Nanobody replacements at the surface of a PTS EIIB domain

A phenylalanine on a helix, just past a pair of loop glycines, is the most distinctive residue of this site. It belongs to the target, a PTS EIIB type-3 domain-containing protein from Bacillota, and the binder facing it is a 121-residue nanobody.

Target sequence: MNIYLFCSGGFSTSLLAQNMKNEFNKQGYDDIEVEAYDYGSLDDVVEDADLILLAPQIAWVKNDVNEEYPEKKVMVMEMTDFGSMNGERMVNKIKESLGI

Starting nanobody: QVQLQESGGGLVQAGGSLRLSCAASGTIGIINLAGWYRQAPGKEREFVAAIKIDGIIWYADSVKGRFTISRDNAKNTVYLQMNSLKPEDTAVYYCAVQVWRFEEENFYDYWGQGTQVTVSS

In silico complex, binder last:
């Protein structure tokens, strides 16, 4: 399962992706990949994504992404989760949304 | 609107030490997260260390016990003390910050231009 995080800056999402990957592994999910990409790369990598996770700074693109890729699940990160950098909250929200 | 200036890079022999500094300047915001990434030639950029405003710290496994990150909030400066340097630590080191911008009510990332660290055997 591939969870792809998108932002315009790359620093915050790269750290959050690592924290989430570590948390998934800690919870016994070793088949989940969490990777951060610049939003400009979305079209190049989206085919392999099972979940598209958007940083709050680019929340405005959600509708465009949904229209272009209607088969993909898209979530926007909440501001507090993005600011905290704690992977546990984000992982638990993803598990609830995906039913895993 | 935020400018980052790295300093303290250079050439050092294996086993040596360097201290990197990153001074932030520019317009209004709160630096919530500050950190360092590095990129060696032909490799992808990799995480080194980060520190949150509340004091939570992260290190890459490859640098734990050798590198220490710290910040001086009064000076808007983040530091990376690098001890016991190895040739594999050779890379361009980039400072980065996550800033809360009051007017936009959102977080934004800013990157420095990078400073070269070269560790000779």
């Amino acid at each position: 399962m591939n969870i792809y995080l998108f932002c315009s800056g790359g620093f915050s999402t790269s750290l959050l992706a690592q924290n989430m990957k570590n948390e998934f592994n800690k919870q016994g999910y070793d088949d989940i990949e969490v990777e951060a990409y610049d939003y400009g790369s979305l079209d190049d990598v989206v085919e392999d994504a099972d979940l598209i996770l958007l940083a709050p700074q680019i929340a405005w693109v959600k509708n465009d992404v949904n229209e272009e890729y209607p088969e993909k699940k898209v979530m926007v990160m909440e501001m507090t989760d993005f600011g905290s950098m704690n992977g546990e909250r984000m992982v638990n929200k993803i598990k609830e949304s995906l039913g895993i | 609107q935020v400018q980052l200036q790295e300093s303290g890079g250079g050439l050092v022999q294996a086993g040596g030490s360097l201290r990197l500094s990153c001074a932030a300047s520019g317009t209004i915001g709160i630096i919530n997260l500050a950190g360092w990434y590095r990129q060696a030639p032909g490799k992808e950029r990799e995480f080194v260390a980060a520190i949150k405003i509340d004091g939570i710290i992260w290190y890459a496994d490859s640098v734990k016990g050798r590198f220490t990150i710290s910040r001086d909030n009064a000076k808007n400066t983040v530091y990376l003390q690098m001890n016991s340097l190895k040739p594999e630590d050779t890379a361009v080191y980039y400072c980065a910050v996550q800033v809360w911008r009051f007017e936009e009510e959102n977080f934004y990332d800013y990157w420095g231009q990078g400073t070269q660290v070269t560790v000779s055997s």

All structures and effects on binding here are computed predictions, not measurements. Numbering runs sequentially along each chain rather than by an antibody scheme. Replacements are always in the binder, and each round applies them to the template, the best design so far.

Round 1. In CDR3, F107 lies against target M79, F82 and G83. D109 contacts target G9, F11 and S12, hydrogen-bonding to the F11 and S12 backbone and the S12 side chain. Is the F107->L/D109->F variant predicted to bind more strongly?

Result: No, it appears to bind far more weakly, and no reliable complex emerges. Phenylalanine cannot reproduce aspartate's hydrogen bonds, a likely cost, though the smaller leucine may also contribute.

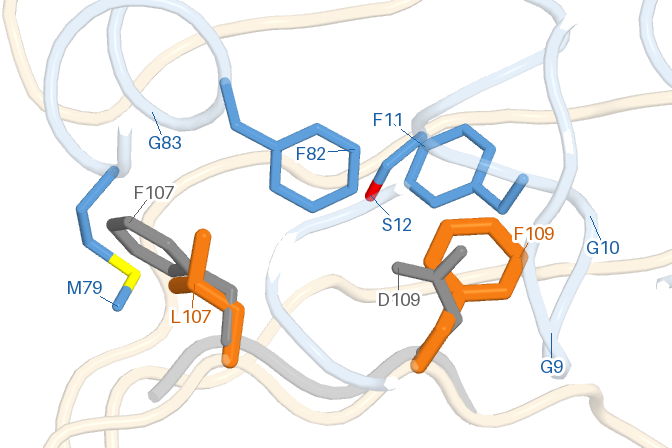
F107->L/D109->F laid onto the template's pose near target F11, S12, M79 and F82, with old side chains gray, new ones orange and target residues blue. Each close-up shows one of several predicted models, with close polar atoms joined by dashes; the description keeps to bonds found in a majority of the models.

Round 2. Binder A50 grazes target L15, while F107 covers target M79, F82 and G83. How does A50->Y/F107->R alter the interaction?

Result: The predicted interaction is greatly diminished, and the binder's placement is uncertain. Arginine may put charge on a nonpolar patch, or tyrosine may crowd L15.

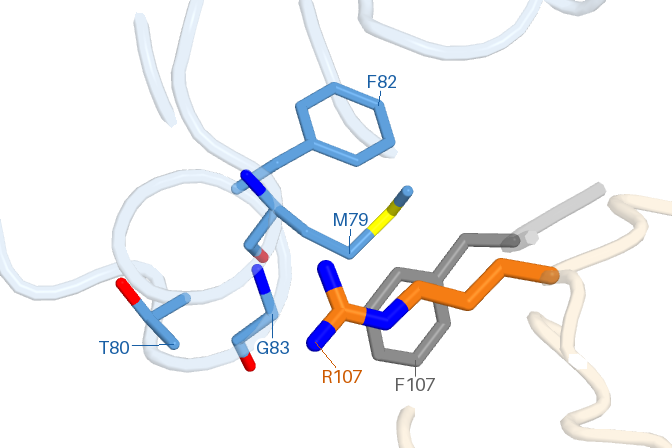
F107->R laid onto the template's pose beside target M79, T80, F82 and G83.

Round 3. In CDR3, Q98 touches target F11 and S12 and hydrogen-bonds to the serine, while R101 has no lasting contact. Would Q98->N/R101->S be a gain or a loss for binding?

Result: Neither one, by prediction, so the template stays. N98 touches both target residues without the hydrogen bond, and binder K52 picks up target M85. That bond may be dispensable here, or its loss offset.

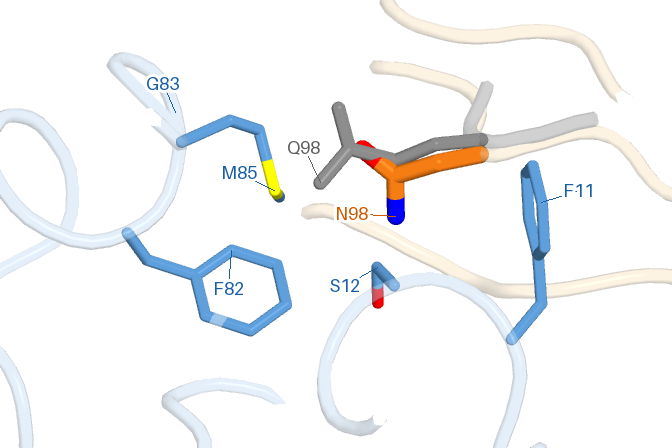
Q98->N among target F11, S12, F82, G83 and M85.

Round 4. N32 in CDR1 hydrogen-bonds to the backbone of target G83, and V97 in CDR3 brushes target F11. Is N32->A/V97->G expected to strengthen binding?

Result: No, predicted binding is much weaker, with no dependable pose. Alanine has no polar side chain to offer G83, and glycine may loosen the base of CDR3.

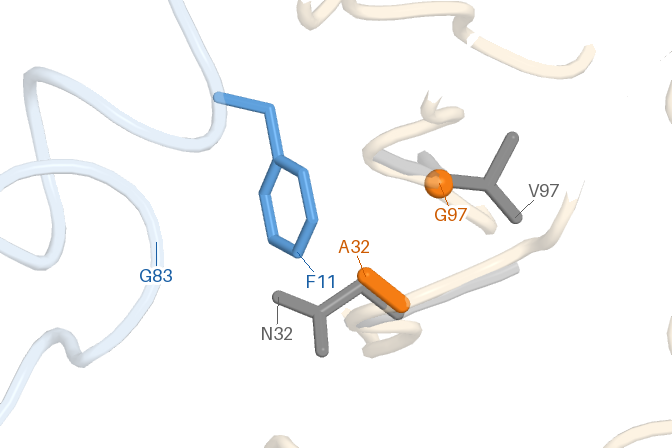
N32->A/V97->G with target F11 and G83.

Round 5. L33 in CDR1 nestles among target F11, L15 and M85, and K52 in CDR2 leans on target S84. What does L33->R/K52->I do to the interaction?

Result: The modelled interaction is sharply diminished, leaving no trustworthy arrangement. Burying arginine among hydrophobic side chains is a plausible cause, although the isoleucine's effect cannot be separated.

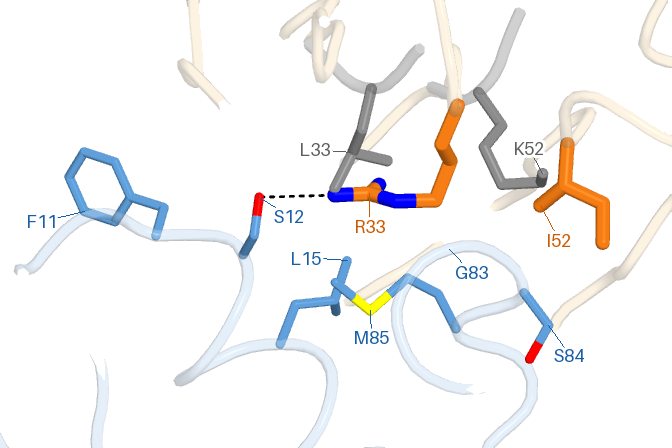
L33->R/K52->I near target F11, L15, S84 and M85.

Round 6. Binder G35 skims target F11, A96 sits against that same ring, and K52 meets target S84. Would G35->P/K52->Q/A96->L be a gain or a loss?

Result: A large predicted loss, without a credible complex. Proline could distort the strand that carries it, and leucine could take space that F11 needs.

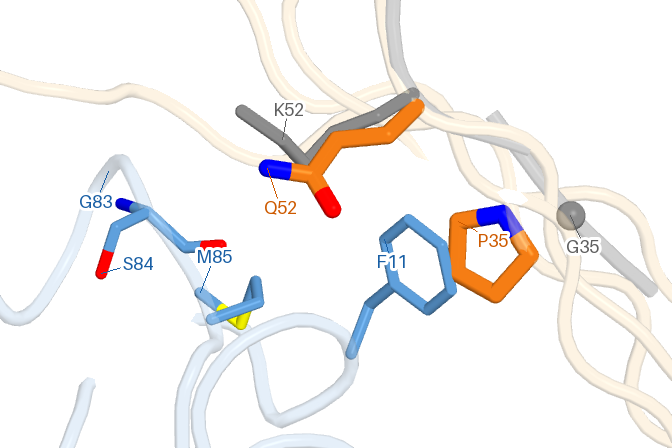
G35->P/K52->Q laid onto the template's pose near target F11, G83, S84 and M85.

Round 7. Binder L33 touches target F11, L15 and M85, and K52 touches target S84. Is the L33->V/K52->H variant predicted to bind more strongly?

Result: Yes, it is predicted to bind more strongly and becomes the template. H52 keeps the S84 contact and adds a hydrogen bond to the backbone of target G83. V33 retains only F11, binder A50 settles against L15, and binder W58 loses its hydrogen bond to target N19. The histidine's bond and a resettled fit around valine may both help.

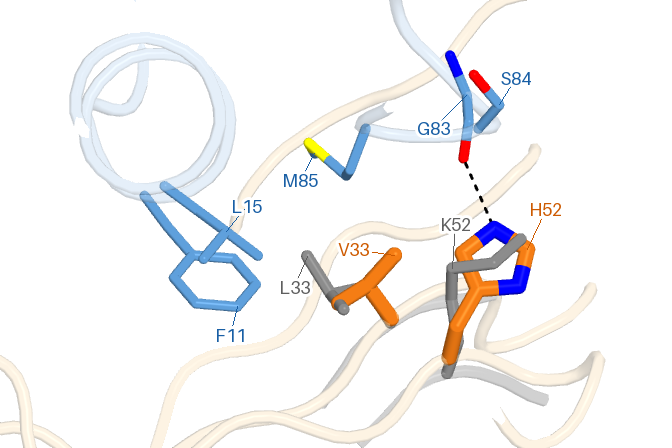
L33->V/K52->H with target F11, L15, G83, S84 and M85.

Round 8. Binder A96 rests on target F11, which V97 hardly reaches. N106 contacts target P56, Q57 and M79 and hydrogen-bonds to the P56 backbone. How does A96->Y/V97->W/N106->Y alter the interaction?

Result: The computed interaction is greatly diminished, and the pose is unresolved. Tyrosine at 96 may crowd F11, but any of these bulky additions could be responsible.

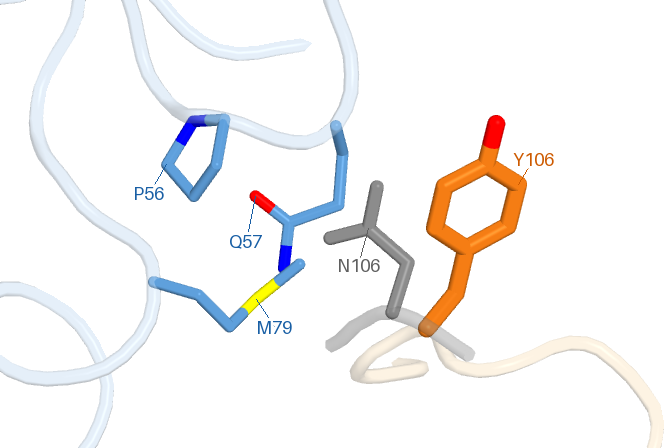
N106->Y beside target P56, Q57 and M79.

Round 9. Binder Y59 in CDR2 and F102 in CDR3 make no persistent contact, while N106 bonds to the backbone of target P56 and also touches Q57 and M79. Would Y59->R/F102->Y/N106->Q be a gain or a loss?

Result: A predicted gain, and all three replacements enter the template. Q106 keeps Q57 and M79 but leaves P56, and neither R59 nor Y102 steadily engages the target. These contacts do not explain the improvement.

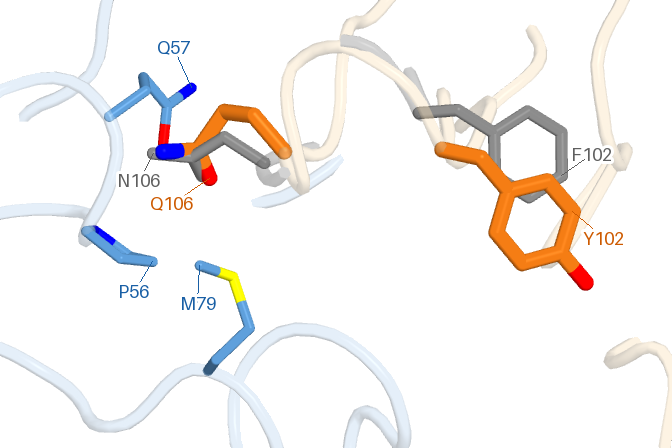
F102->Y/N106->Q with target P56, Q57 and M79.

Round 10. Binder H52 engages target G83 and S84, A96 meets target F11, and Q106 lies along target Q57 and M79. Is H52->Y/A96->W/Q106->H expected to strengthen binding?

Result: No, modelled binding is far weaker, with no reliable placement. Every round enlarging A96 has fared this way, suggesting little room beside F11, though other replacements always accompany it.

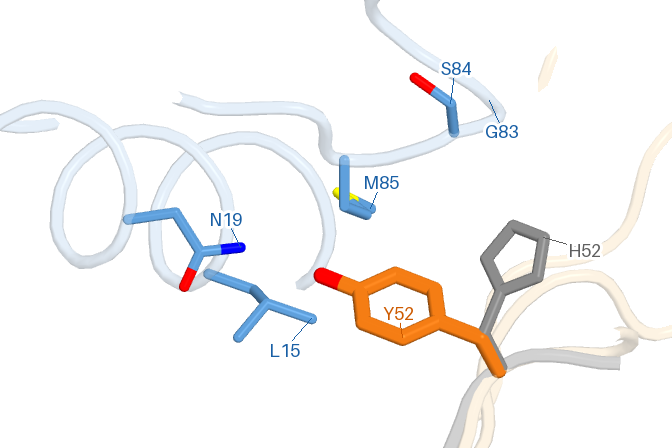
H52->Y laid onto the template's pose near target L15, N19, G83, S84 and M85.

Round 11. Binder Q98 touches target F11 and hydrogen-bonds to target S12 and the F82 backbone. Binder A34 and E105 only graze target F11 and M79, respectively. How does A34->L/Q98->F/E105->R change the interaction?

Result: The predicted interaction is diminished. F98 spreads over target F11, S12, F82, G83 and M85 without hydrogen bonds, binder V33 loses the M85 contact it has in this template, and L34 and R105 remain marginal. The wider packing may not repay burying polar target groups without a partner.

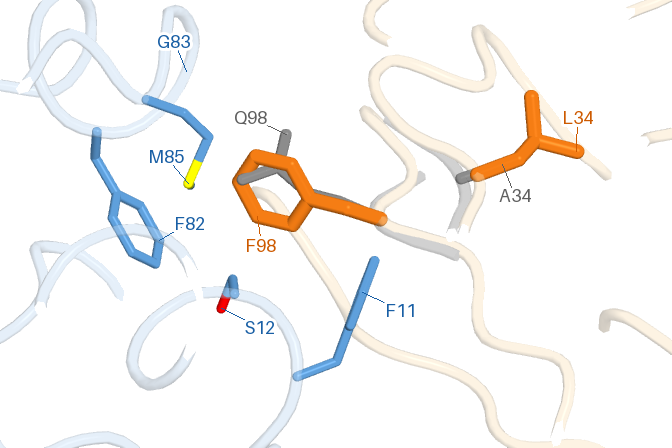
A34->L/Q98->F among target F11, S12, F82, G83 and M85.

Round 12. Binder H52 bonds to the backbone of target G83 and touches S84, while Q106 contacts target Q57 and M79. Would H52->K/Q106->N, restoring both starting residues, be a gain or a loss?

Result: A large predicted loss. K52 touches S84 without the G83 bond, while N106 regains its backbone bond to target P56 and keeps M79 but not Q57. Binder Q98 adds packing against target S12, and V33 loses target M85. At least one of H52 and Q106 evidently matters in this template.

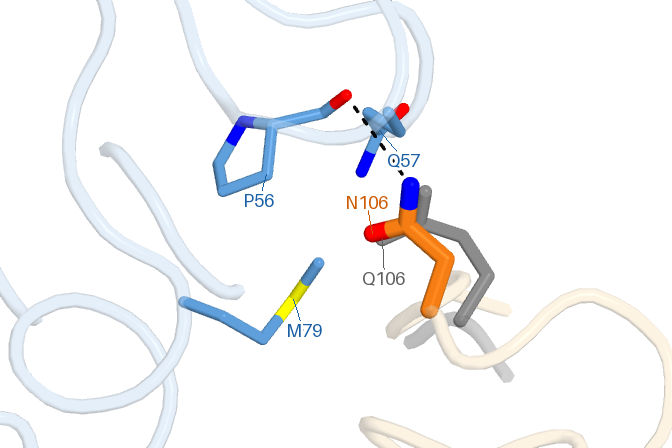
Q106->N beside target P56, Q57 and M79.

Round 13. W58 in CDR2 spans target L15, N19 and M85, and binder F107 covers target M79, F82 and G83. Is the W58->Y/F107->W variant predicted to bind more strongly?

Result: No, it is predicted to bind more weakly. Y58 misses M85, and W107 trades packing on M79 for a hydrogen bond to its backbone. Binder H52 slips off target S84, while Q98 adds packing against target S12. Poorer coverage of the methionines is a plausible reason.

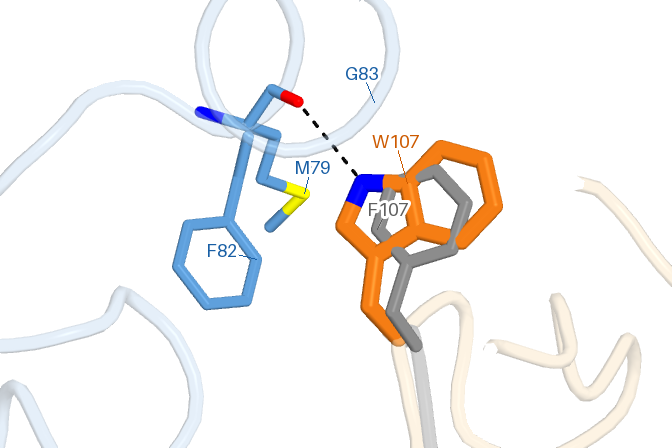
F107->W with target M79, F82 and G83.

Round 14. Binder V33 touches target F11 and M85, and G35 skims F11. Binder D109 hydrogen-bonds to the target backbone at G10, F11 and S12 and to the S12 side chain. What does V33->F/G35->V/D109->W do to the interaction?

Result: The modelled interaction is severely diminished, with no convincing complex. As in round 1, losing the aspartate's bonds probably hurts, and added bulk around F11 may compound it.

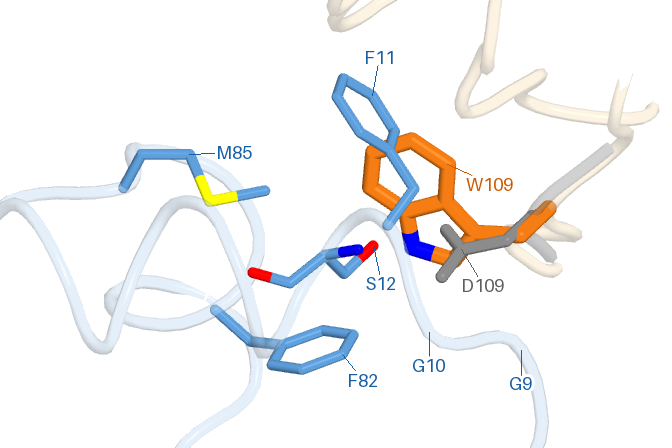
D109->W laid onto the template's pose near target G9, G10, F11 and S12.

Round 15. Binder V97 has only a glancing contact with target F11, and R101 has no steady partner on the target. Would V97->F/R101->D be a gain or a loss?

Result: A predicted gain, and both replacements join the template. F97 still only brushes F11 and D101 finds no steady partner, but the backbone of binder F107 now hydrogen-bonds to target Q57. The benefit may be indirect, through the shape of CDR3.

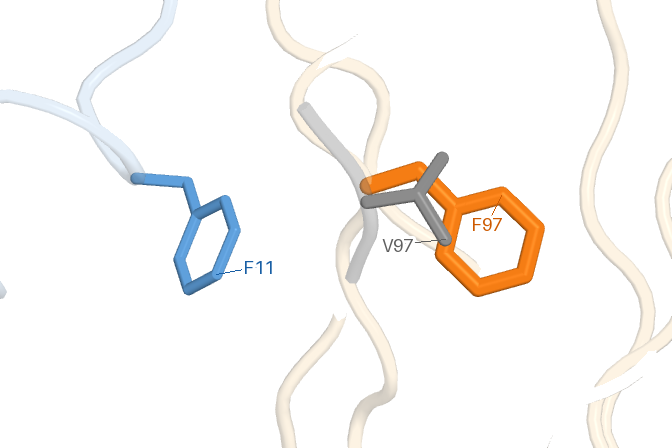
V97->F beside target F11.

Round 16. Binder A34 scarcely reaches target F11, and A50 fits against target L15. Is A34->W/A50->W expected to strengthen binding?

Result: No, computed binding is far weaker, and the pose is uncertain. Tryptophan at 50 may crowd L15, as suspected for tyrosine in round 2, while at 34 it could disturb the nanobody's own core.

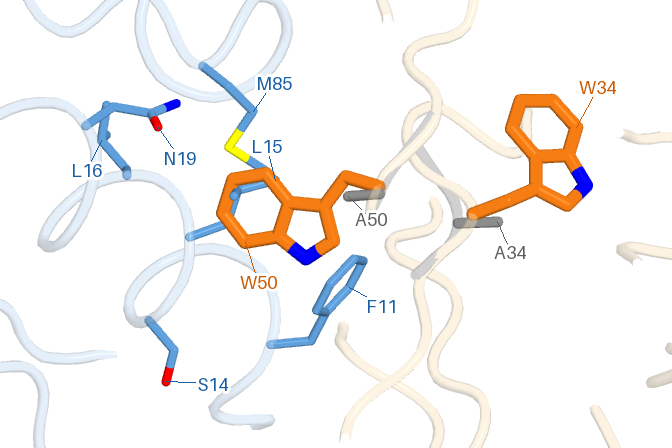
A34->W/A50->W laid onto the template's pose near target F11, S14, L15, N19 and M85.

Round 17. Binder W58 lies across target L15, N19 and M85, while Q106 now rests on target Q57 and bonds to its backbone. How does W58->Y/Q106->T alter the interaction?

Result: The predicted interaction is diminished, so the template stays. Y58 again misses M85, T106 only grazes target Q57 and M79, and binder F107 loses its backbone bond to Q57. Both new side chains may simply be too short.

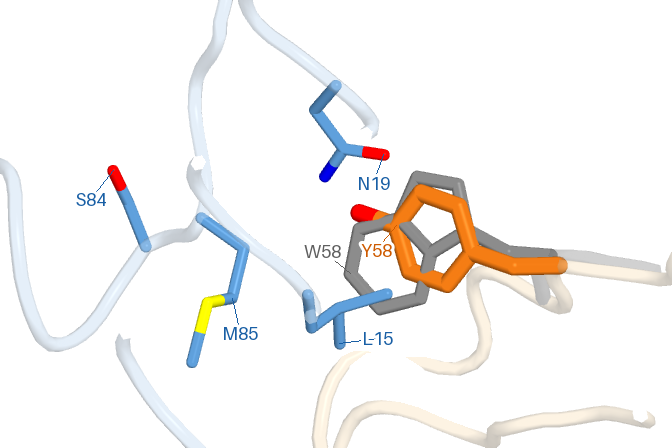
W58->Y with target L15, N19, S84 and M85.

The best design is the one from round 15, carrying L33->V/K52->H/Y59->R/V97->F/R101->D/F102->Y/N106->Q. It is predicted to bind far better than the starting nanobody, and its interface is modelled with confidence.

Final nanobody: QVQLQESGGGLVQAGGSLRLSCAASGTIGIINVAGWYRQAPGKEREFVAAIHIDGIIWRADSVKGRFTISRDNAKNTVYLQMNSLKPEDTAVYYCAFQVWDYEEEQFYDYWGQGTQVTVSS

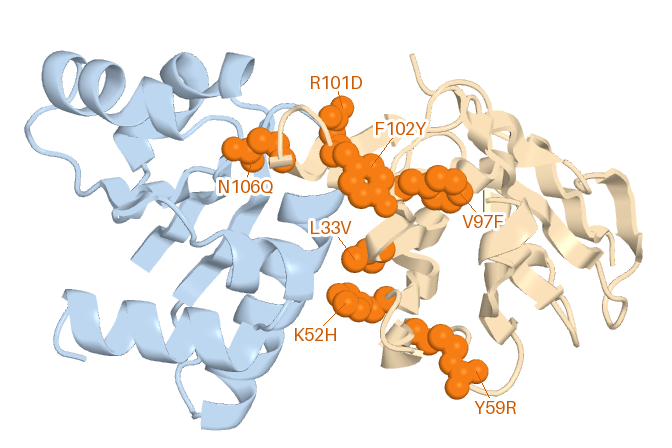
The whole final complex, with the target pale blue, the binder pale orange and side chains that differ from the start as orange spheres.

What does this target want from a binder? The predictions favor a snug pocket for target F11, lined by binder V33, Y37, A96, Q98 and W111, with D109 bonding to the target backbone from G10 to S12. Position 98 suits an amide, either glutamine or, in the starting design, asparagine. Around target L15 and M85 they favor a small A50 and a broad W58, with framework F47 also covering L15, while binder W100 and F107 supply aromatic surface for target M79. Polar side chains of suitable reach complete the interface, with N32 and H52 bonding to the backbone of target G83 and Q106 to that of target Q57.

The predictions disfavor bulk at binder positions 50 and 96, arginine at the hydrophobic positions 33 and 107, aromatic rings in place of D109 or Q98, and a smaller ring at 58. Positions with little direct contact, such as 59, 97, 101 and 102, appear worth varying. Because every round combines replacements, each of these single-position preferences remains an inference.